Side-chain choices in a minibinder for an Mnd1 helix-turn-helix protein

The target is an Mnd1 HTH domain-containing protein from Opisthokonta, possibly one domain of it: MSKSKKGLSHDEKRKRLLEYFHETGDFFQLKELEKIGPKKGVVAQSVKEVIQSLVDDGLVTTDKIGTSNYYWSFPSNTANTKRIKFEELQNQVQSKRDKKEELQKAIEEARHGRESSVKKKNKKSAK

The starting design is a minibinder of 63 residues: PSPEERARREAEAQEQIMLVWREIEARHEARWEAKGGPPTEEEERELVEELRRAFYADREAAQ

The predicted pose of the binder on its target:
Amino acid sequence: MSKSKKGLSHDEKRKRLLEYFHETGDFFQLKELEKIGPKKGVVAQSVKEVIQSLVDDGLVTTDKIGTSNYYWSFPSNTANTKRIKFEELQNQVQSKRDKKEELQKAIEEARHGRESSVKKKNKKSAK
Amino acid sequence: PSPEERARREAEAQEQIMLVWREIEARHEARWEAKGGPPTEEEERELVEELRRAFYADREAAQ
């Protein structure tokens, strides 16, 4: 009895299916992918798991179109692409934090300016 | 352009296509809800065809 009747590794299955998305430039239902998978050495039973893994990593995008889920991948759908987008969002958050600090500093300066404004108003009165 | 710069441009293009697809999907879903039932196979095909046209137009624009 052999538990080691190995098919492709999970990573190889992912690579082959992802390549198919990029080669065709199209999107597919799961059951279409299950027909394609065996042609790429990915048993139909494994296709859902592999596709979900790609979706989880952001390499494949899925949406429910009508009553069915469809899957597609742009070449830019790599994990690197999602990381770049995530970093961009983090930069926006940092930018908003910097803006918040700037506004807080301006509020402090306005408070200090109100104190100086009392002094400055006395100066202006002499004018 | 660098591989990172190309990836960024493609990510922006994908974000734009997802926005367009959401609008297309919403229009079709509104039509289906107005008729009071789930879409027929033909209605689903119409949605998918419109999504495909937007998908390919985006890819052509990105080249």

The site on the target includes strand residues T61 to I65, Y70 and W72, loop residues G25, D26, F27, Q29, G66 and F74, and helical residues T24, P75 and S76. It mixes aromatic and aliphatic surface with polar and charged groups. All structures and binding outcomes here are computed predictions, with no affinity measurements behind them.

Each round mutates the binder and compares the result with the reference, the best design so far. The first reference is the starting design, which cannot be placed on the target with confidence.

What does E44K do in the binder's second helix? It is predicted to be harmful. The mutation reverses a charge, but the binder has no reliable placement with either side chain, so contacts cannot explain the loss. The starting design remains the reference.

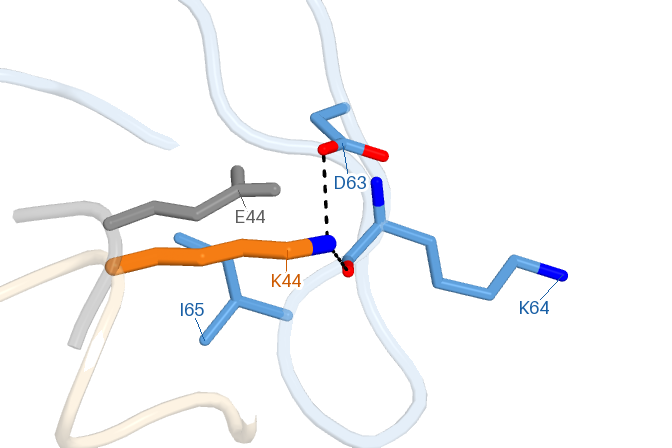
E44K near target D63, K64 and I65, with the old binder laid onto the new pose, the old side chain gray, the new one orange and target residues blue. Only one of the repeated predictions is pictured each time, with dashes for its possible hydrogen bonds; a bond that most other predictions lack is treated as absent in the text.

How does Q14V+R52Q+F55K fare? Predicted binding is reduced. The first helix trades an amide for a small hydrophobic group, while the second loses an aromatic ring and has a positive charge relocated. The binding mode is still undefined, so no mutation can be singled out, and none is kept.

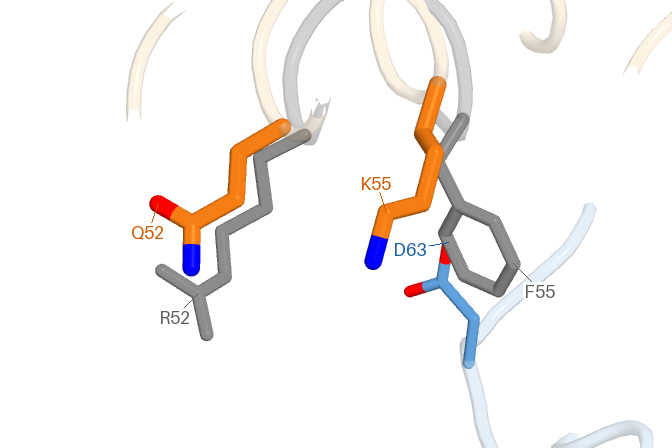
F55K and R52Q near target D63, with the old binder laid onto the new pose.

What follows from M18F+L47F, which adds a ring to each helix? The pair is predicted to stabilize the complex. The binder now has a credible placement, with its F47 against target I65, whereas its F18 makes no consistent contact. A flat ring suits the branched hydrocarbon of isoleucine and may provide an anchor, although this round cannot divide the credit. Both mutations enter the reference.

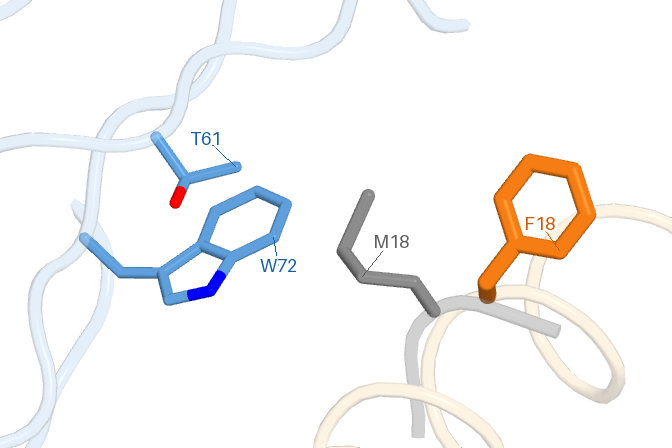
M18F with target T61 and W72.

Does A11E+V48F change the prediction? Yes, predicted affinity is lower. In the reference, binder A11 has no lasting contact and binder V48 rests against target Y70. With the mutations, the placement becomes uncertain. Phenylalanine may be too bulky where valine fits, but the new charge at position 11 could also be responsible. Neither is kept.

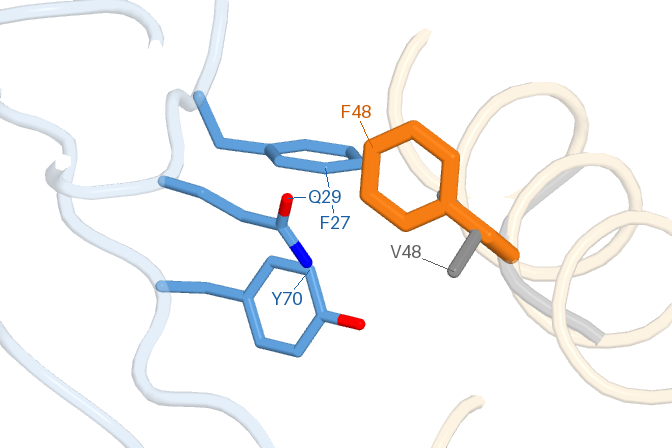
V48F with target F27, Q29 and Y70, the variant laid onto the earlier design's pose.

What is the effect of E25Y in the first helix? Predicted binding is greatly improved. The binder's glutamate already lies against target I65, but tyrosine covers both I65 and G66, and binder L51 gains contact with target F27. Glycine has no side chain, so a ring can lie close to its backbone. Replacing a charge beside a hydrophobic residue with a broad aromatic face plausibly explains the gain. E25Y joins the reference.

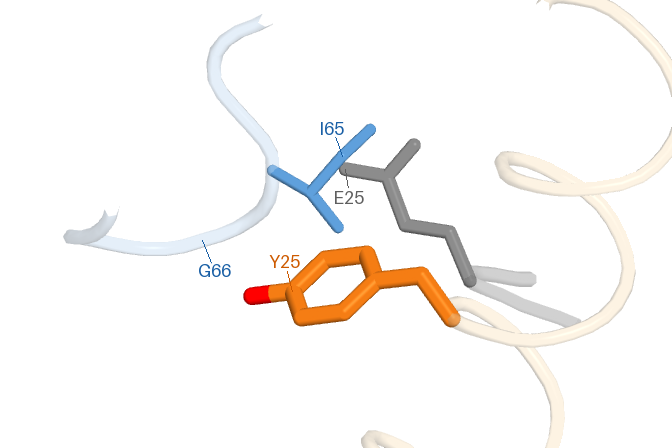
E25Y with target I65 and G66.

And F47H, in the second helix? It is predicted to be harmless, leaving binding about the same. Where phenylalanine sits against target I65, histidine only grazes I65 and Y70, and binder L51 loses target F27. A smaller, more polar ring is apparently tolerated, and the L51 contact with F27 seems dispensable. With no gain, the reference keeps F47.

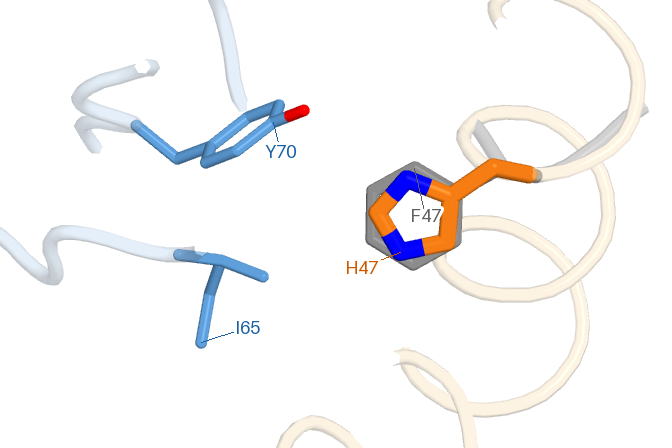
F47H with target I65 and Y70.

What happens with E12A+F18R+R52S? Predicted affinity is far lower. In the current reference, binder F18 lies across target T61, D63 and W72, while binder R52 forms a salt bridge with target D26 and leans on F27. Binder E12 has no regular partner. The variant has no dependable placement. Serine can supply neither the charge nor the reach of R52, which makes that loss a plausible cause, but the three mutations are not separated. All are discarded.

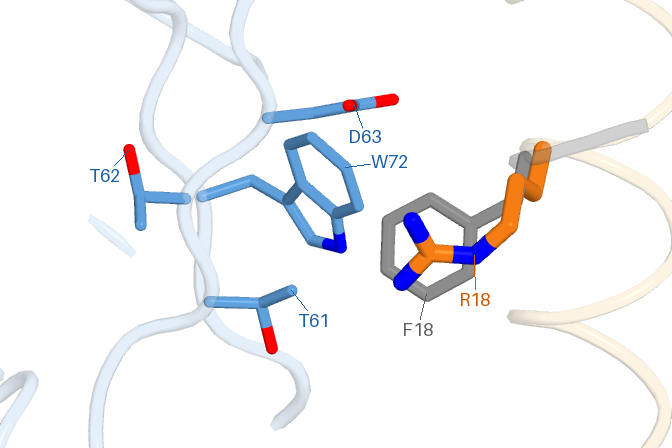
F18R with target T61, T62, D63 and W72, the variant laid onto the earlier design's pose.

What does A11E do on its own? It is predicted to destabilize the complex. The binder's alanine brushes target N80, whereas glutamate finds no stable partner. Binder E10 gains packing against target S76, and binder L51 loses target F27. These small shifts do not clearly explain the result, though a longer, charged side chain may fit this edge poorly. A11 stays.

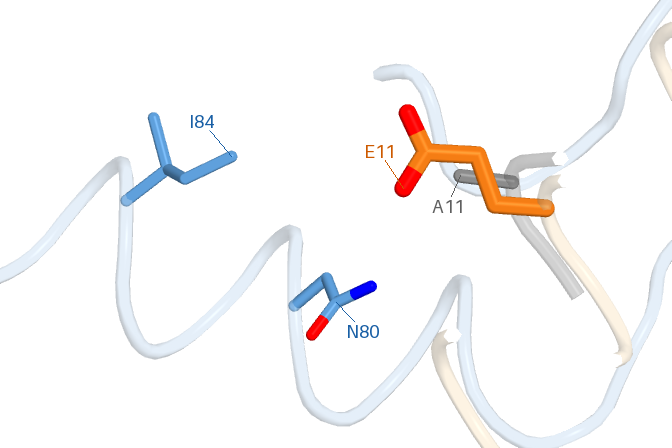
A11E with target N80 and I84.

How does the complex respond to L51F? The mutation is predicted to be very harmful. Binder L51 nestles against target F27 and Y70, and with phenylalanine the binder can no longer be positioned confidently. Both side chains are hydrophobic, so shape is the likely issue: a larger, rigid ring may not fit beside the target's rings. The reference keeps leucine.

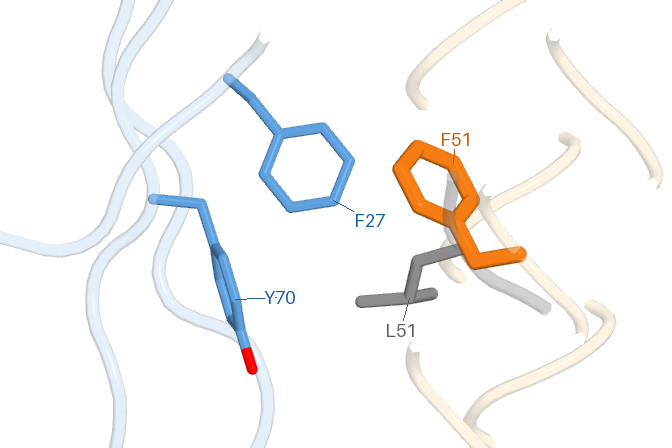
L51F with target F27 and Y70, the variant laid onto the earlier design's pose.

Where does F18Q+F47L lead? It leads to reduced predicted binding. Binder Q18 retains contact with target D63 and W72 and adds a hydrogen bond to D63, but loses T61. Binder L47 fails to hold the contact that F47 makes with target I65, and binder I17 loses target W72. The new hydrogen bond apparently does not offset the lost packing, though neither mutation is tested alone. The reference stands.

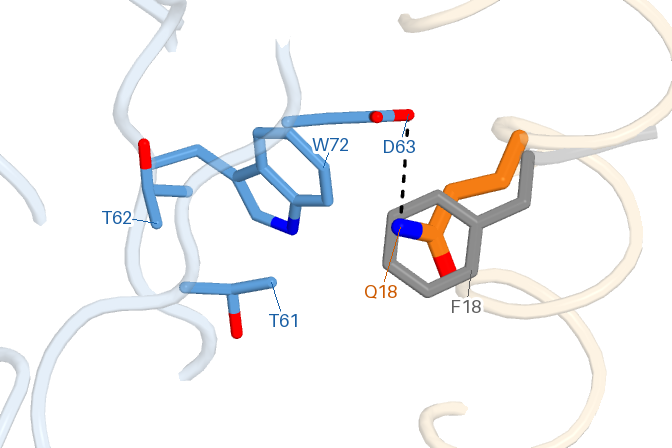
F18Q with target T61, T62, D63 and W72.

What about A11V+Q14M, both in the first helix? Predicted affinity falls sharply. Binder Q14 lies against target T61 and W72 and hydrogen-bonds to both, while binder A11 just reaches target N80. The variant's placement is unreliable. Methionine cannot reproduce the amide's hydrogen bonds, and branched valine favors a helix less than alanine does. Either could matter, and neither is retained.

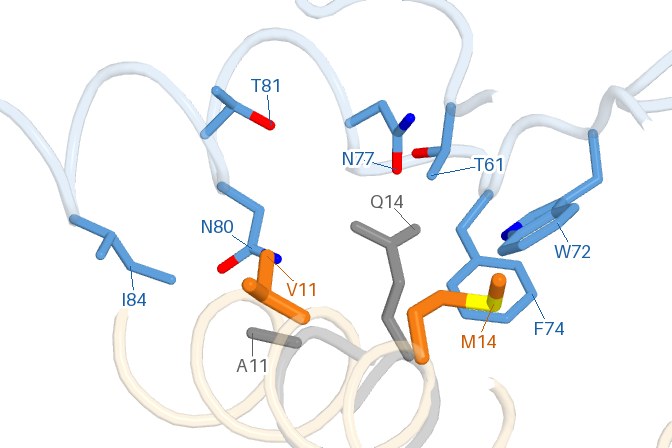
Q14M and A11V with target T61, W72, F74 and N80, the variant laid onto the earlier design's pose.

How does E10V+R52A turn out? It is predicted to destabilize the complex severely. Binder E10 normally touches target F74 and hydrogen-bonds to both the side chain and backbone of S76. Binder R52 pairs with target D26 and rests on F27. Valine and alanine can make none of these polar links, and no convincing binding mode remains. Each helix probably loses an anchor, though their shares are unknown. Both mutations are dropped.

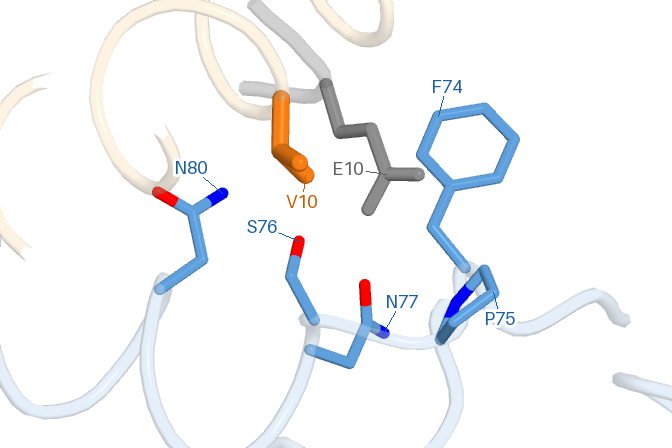
E10V with target F74, P75, S76, N77 and N80, the variant laid onto the earlier design's pose.

What comes of A7T, near the binder's N terminus? Predicted binding is reduced. Alanine skims target S76 and N80, whereas threonine presses against S76. Meanwhile, the packing of binder Q14 moves from target W72 to F74. The added bulk may nudge the helix away from a better fit, so closer contact at one position need not help the whole interface. A7 is retained.

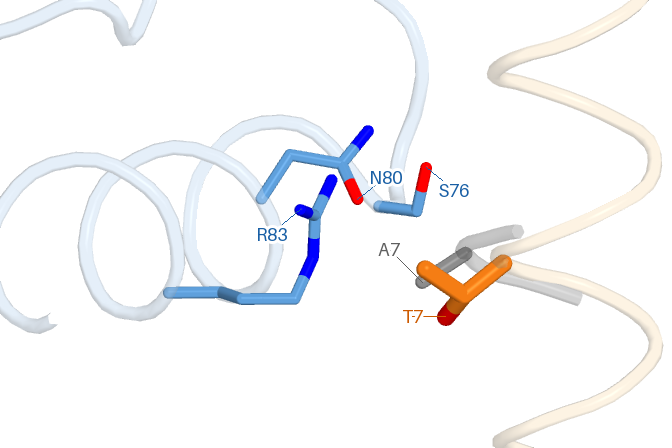
A7T with target S76, N80 and R83.

What is predicted for R8Q+E10A+F18M? The combination is predicted to be very harmful. Binder R8 has no steady partner, but E10A removes the group that hydrogen-bonds to target S76, and F18M removes the ring lying on target T61, D63 and W72. The binder's position becomes uncertain. This is consistent with an important role for E10, without isolating it. The reference does not change.

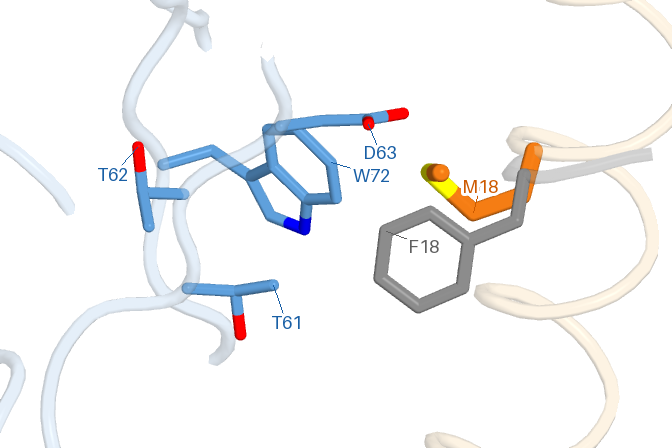
F18M with target T61, T62, D63 and W72, the variant laid onto the earlier design's pose.

How does A11V+F47Y compare with the reference? Its predicted affinity is much lower. Binder V11 loses alanine's light touch on target N80, binder Y47 only skirts target I65 and Y70, and binder L51 loses target F27. F47H shows much the same contact changes at positions 47 and 51 without a penalty, so those alone do not explain the drop. Suspicion falls on V11, shared with another poor variant, or on tyrosine's added hydroxyl. Neither mutation is adopted.

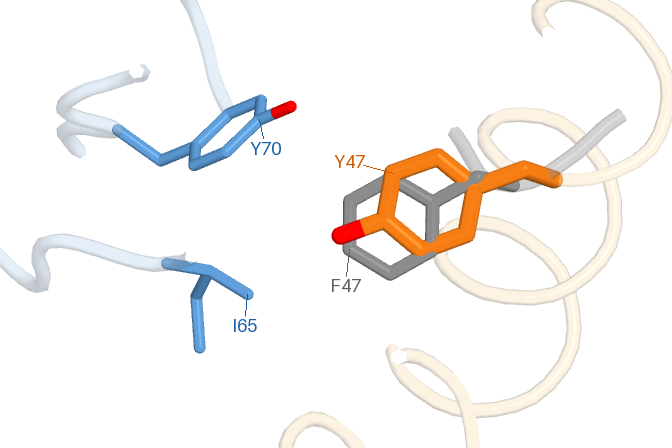
F47Y with target I65 and Y70.

What does Q14S+F18R+V48K do? Predicted binding is improved. Binder S14 gives up target T61 but still touches and hydrogen-bonds to W72. Binder R18 replaces the ring's packing with a salt bridge to target D63 and a hydrogen bond to the backbone of T62. Binder position 48, whose valine lies against target F27 in the reference, now uses lysine to hydrogen-bond to target Q29. Binder L51 loses F27.

The long, positively charged side chains appear well matched to these polar partners, and the short serine may leave room for arginine, but no single mutation can take the credit. F18R also appears in the very unfavorable E12A+F18R+R52S, so that result may stem from its companions or its surroundings. All three mutations enter the reference.

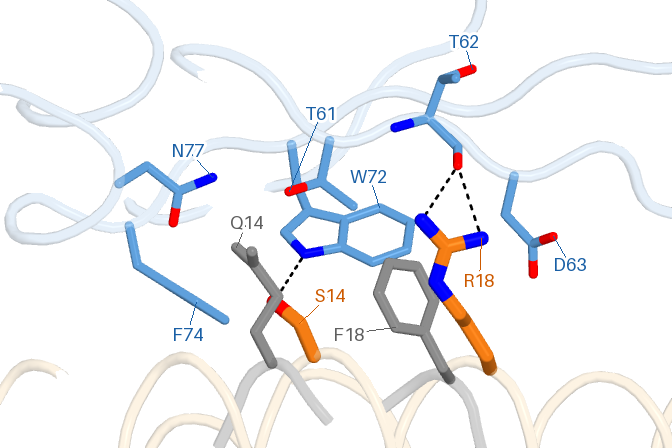
Q14S and F18R with target T61, T62, D63, W72, F74 and N77.

What results from E10M+F55Y? The pair is predicted to destabilize the complex strongly. Binder M10 loses the contacts that glutamate makes with target F74 and S76. Binder F55 sits among target D26, F27, W72 and F74, but Y55 lies by I65 and G66 because the binder shifts on the target. Binder S14 also loses its packing against target W72, and binder R18 its salt bridge to target D63. Lost hydrogen bonds at position 10, a hydroxyl added within an aromatic cluster, or both could drive the move. The reference is kept.

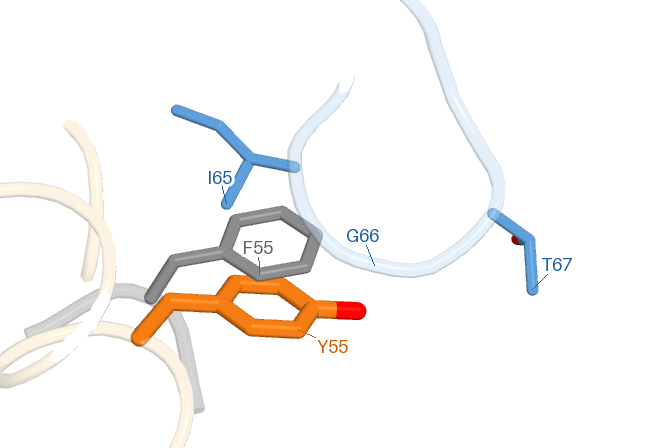
F55Y with target I65, G66 and T67, the old binder laid onto the new pose.

The best design overall is the one reached with Q14S+F18R+V48K, which differs from the start by Q14S+M18R+E25Y+L47F+V48K. Its predicted binding is far better than that of the starting design, and its interface is modelled with confidence.

Its sequence is: PSPEERARREAEASEQIRLVWREIYARHEARWEAKGGPPTEEEEREFKEELRRAFYADREAAQ

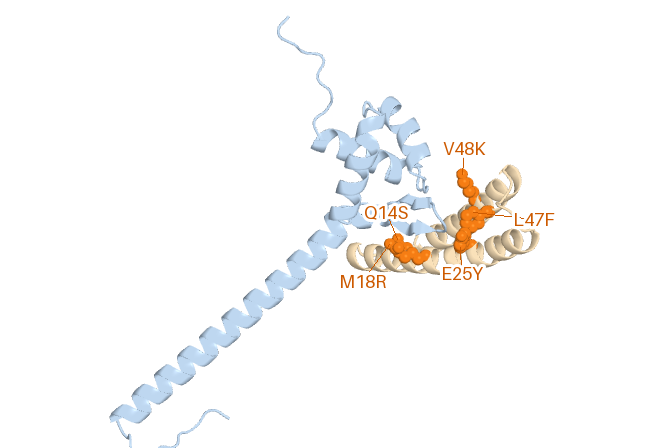
The whole final complex, with the target pale blue, the binder pale orange and side chains that differ from the start shown as orange spheres.

The predictions favor a binder that covers the target's hydrophobic patch with well-fitted nonpolar side chains. Binder W21 spans target F27, I65, Y70 and W72, and binder I17 meets W72 and F74, although neither is varied here. Binder F55 sits against target D26, F27, W72 and F74, and binder L51 against Y70. The clearest single gain comes from tyrosine at binder position 25, over target I65 and G66. Position 47 accepts phenylalanine or histidine beside target I65.

Around that patch, the predictions favor matched polar groups. Binder E10 hydrogen-bonds to target S76, and binder S14 to W72. Binder R18 and R22 pair with target D63, while binder R52 and Y56 engage D26. Binder K48 reaches target Q29, and binder R59 the backbone of G25. The support for S14, R18 and K48 applies to them as a set.

The predictions argue against phenylalanine at binder position 51, and for leaving small alanines at 7 and 11. Every variant that replaces E10, R52 or F55 also has lower predicted affinity, although each carries other mutations, so these residues are best preserved until tested singly.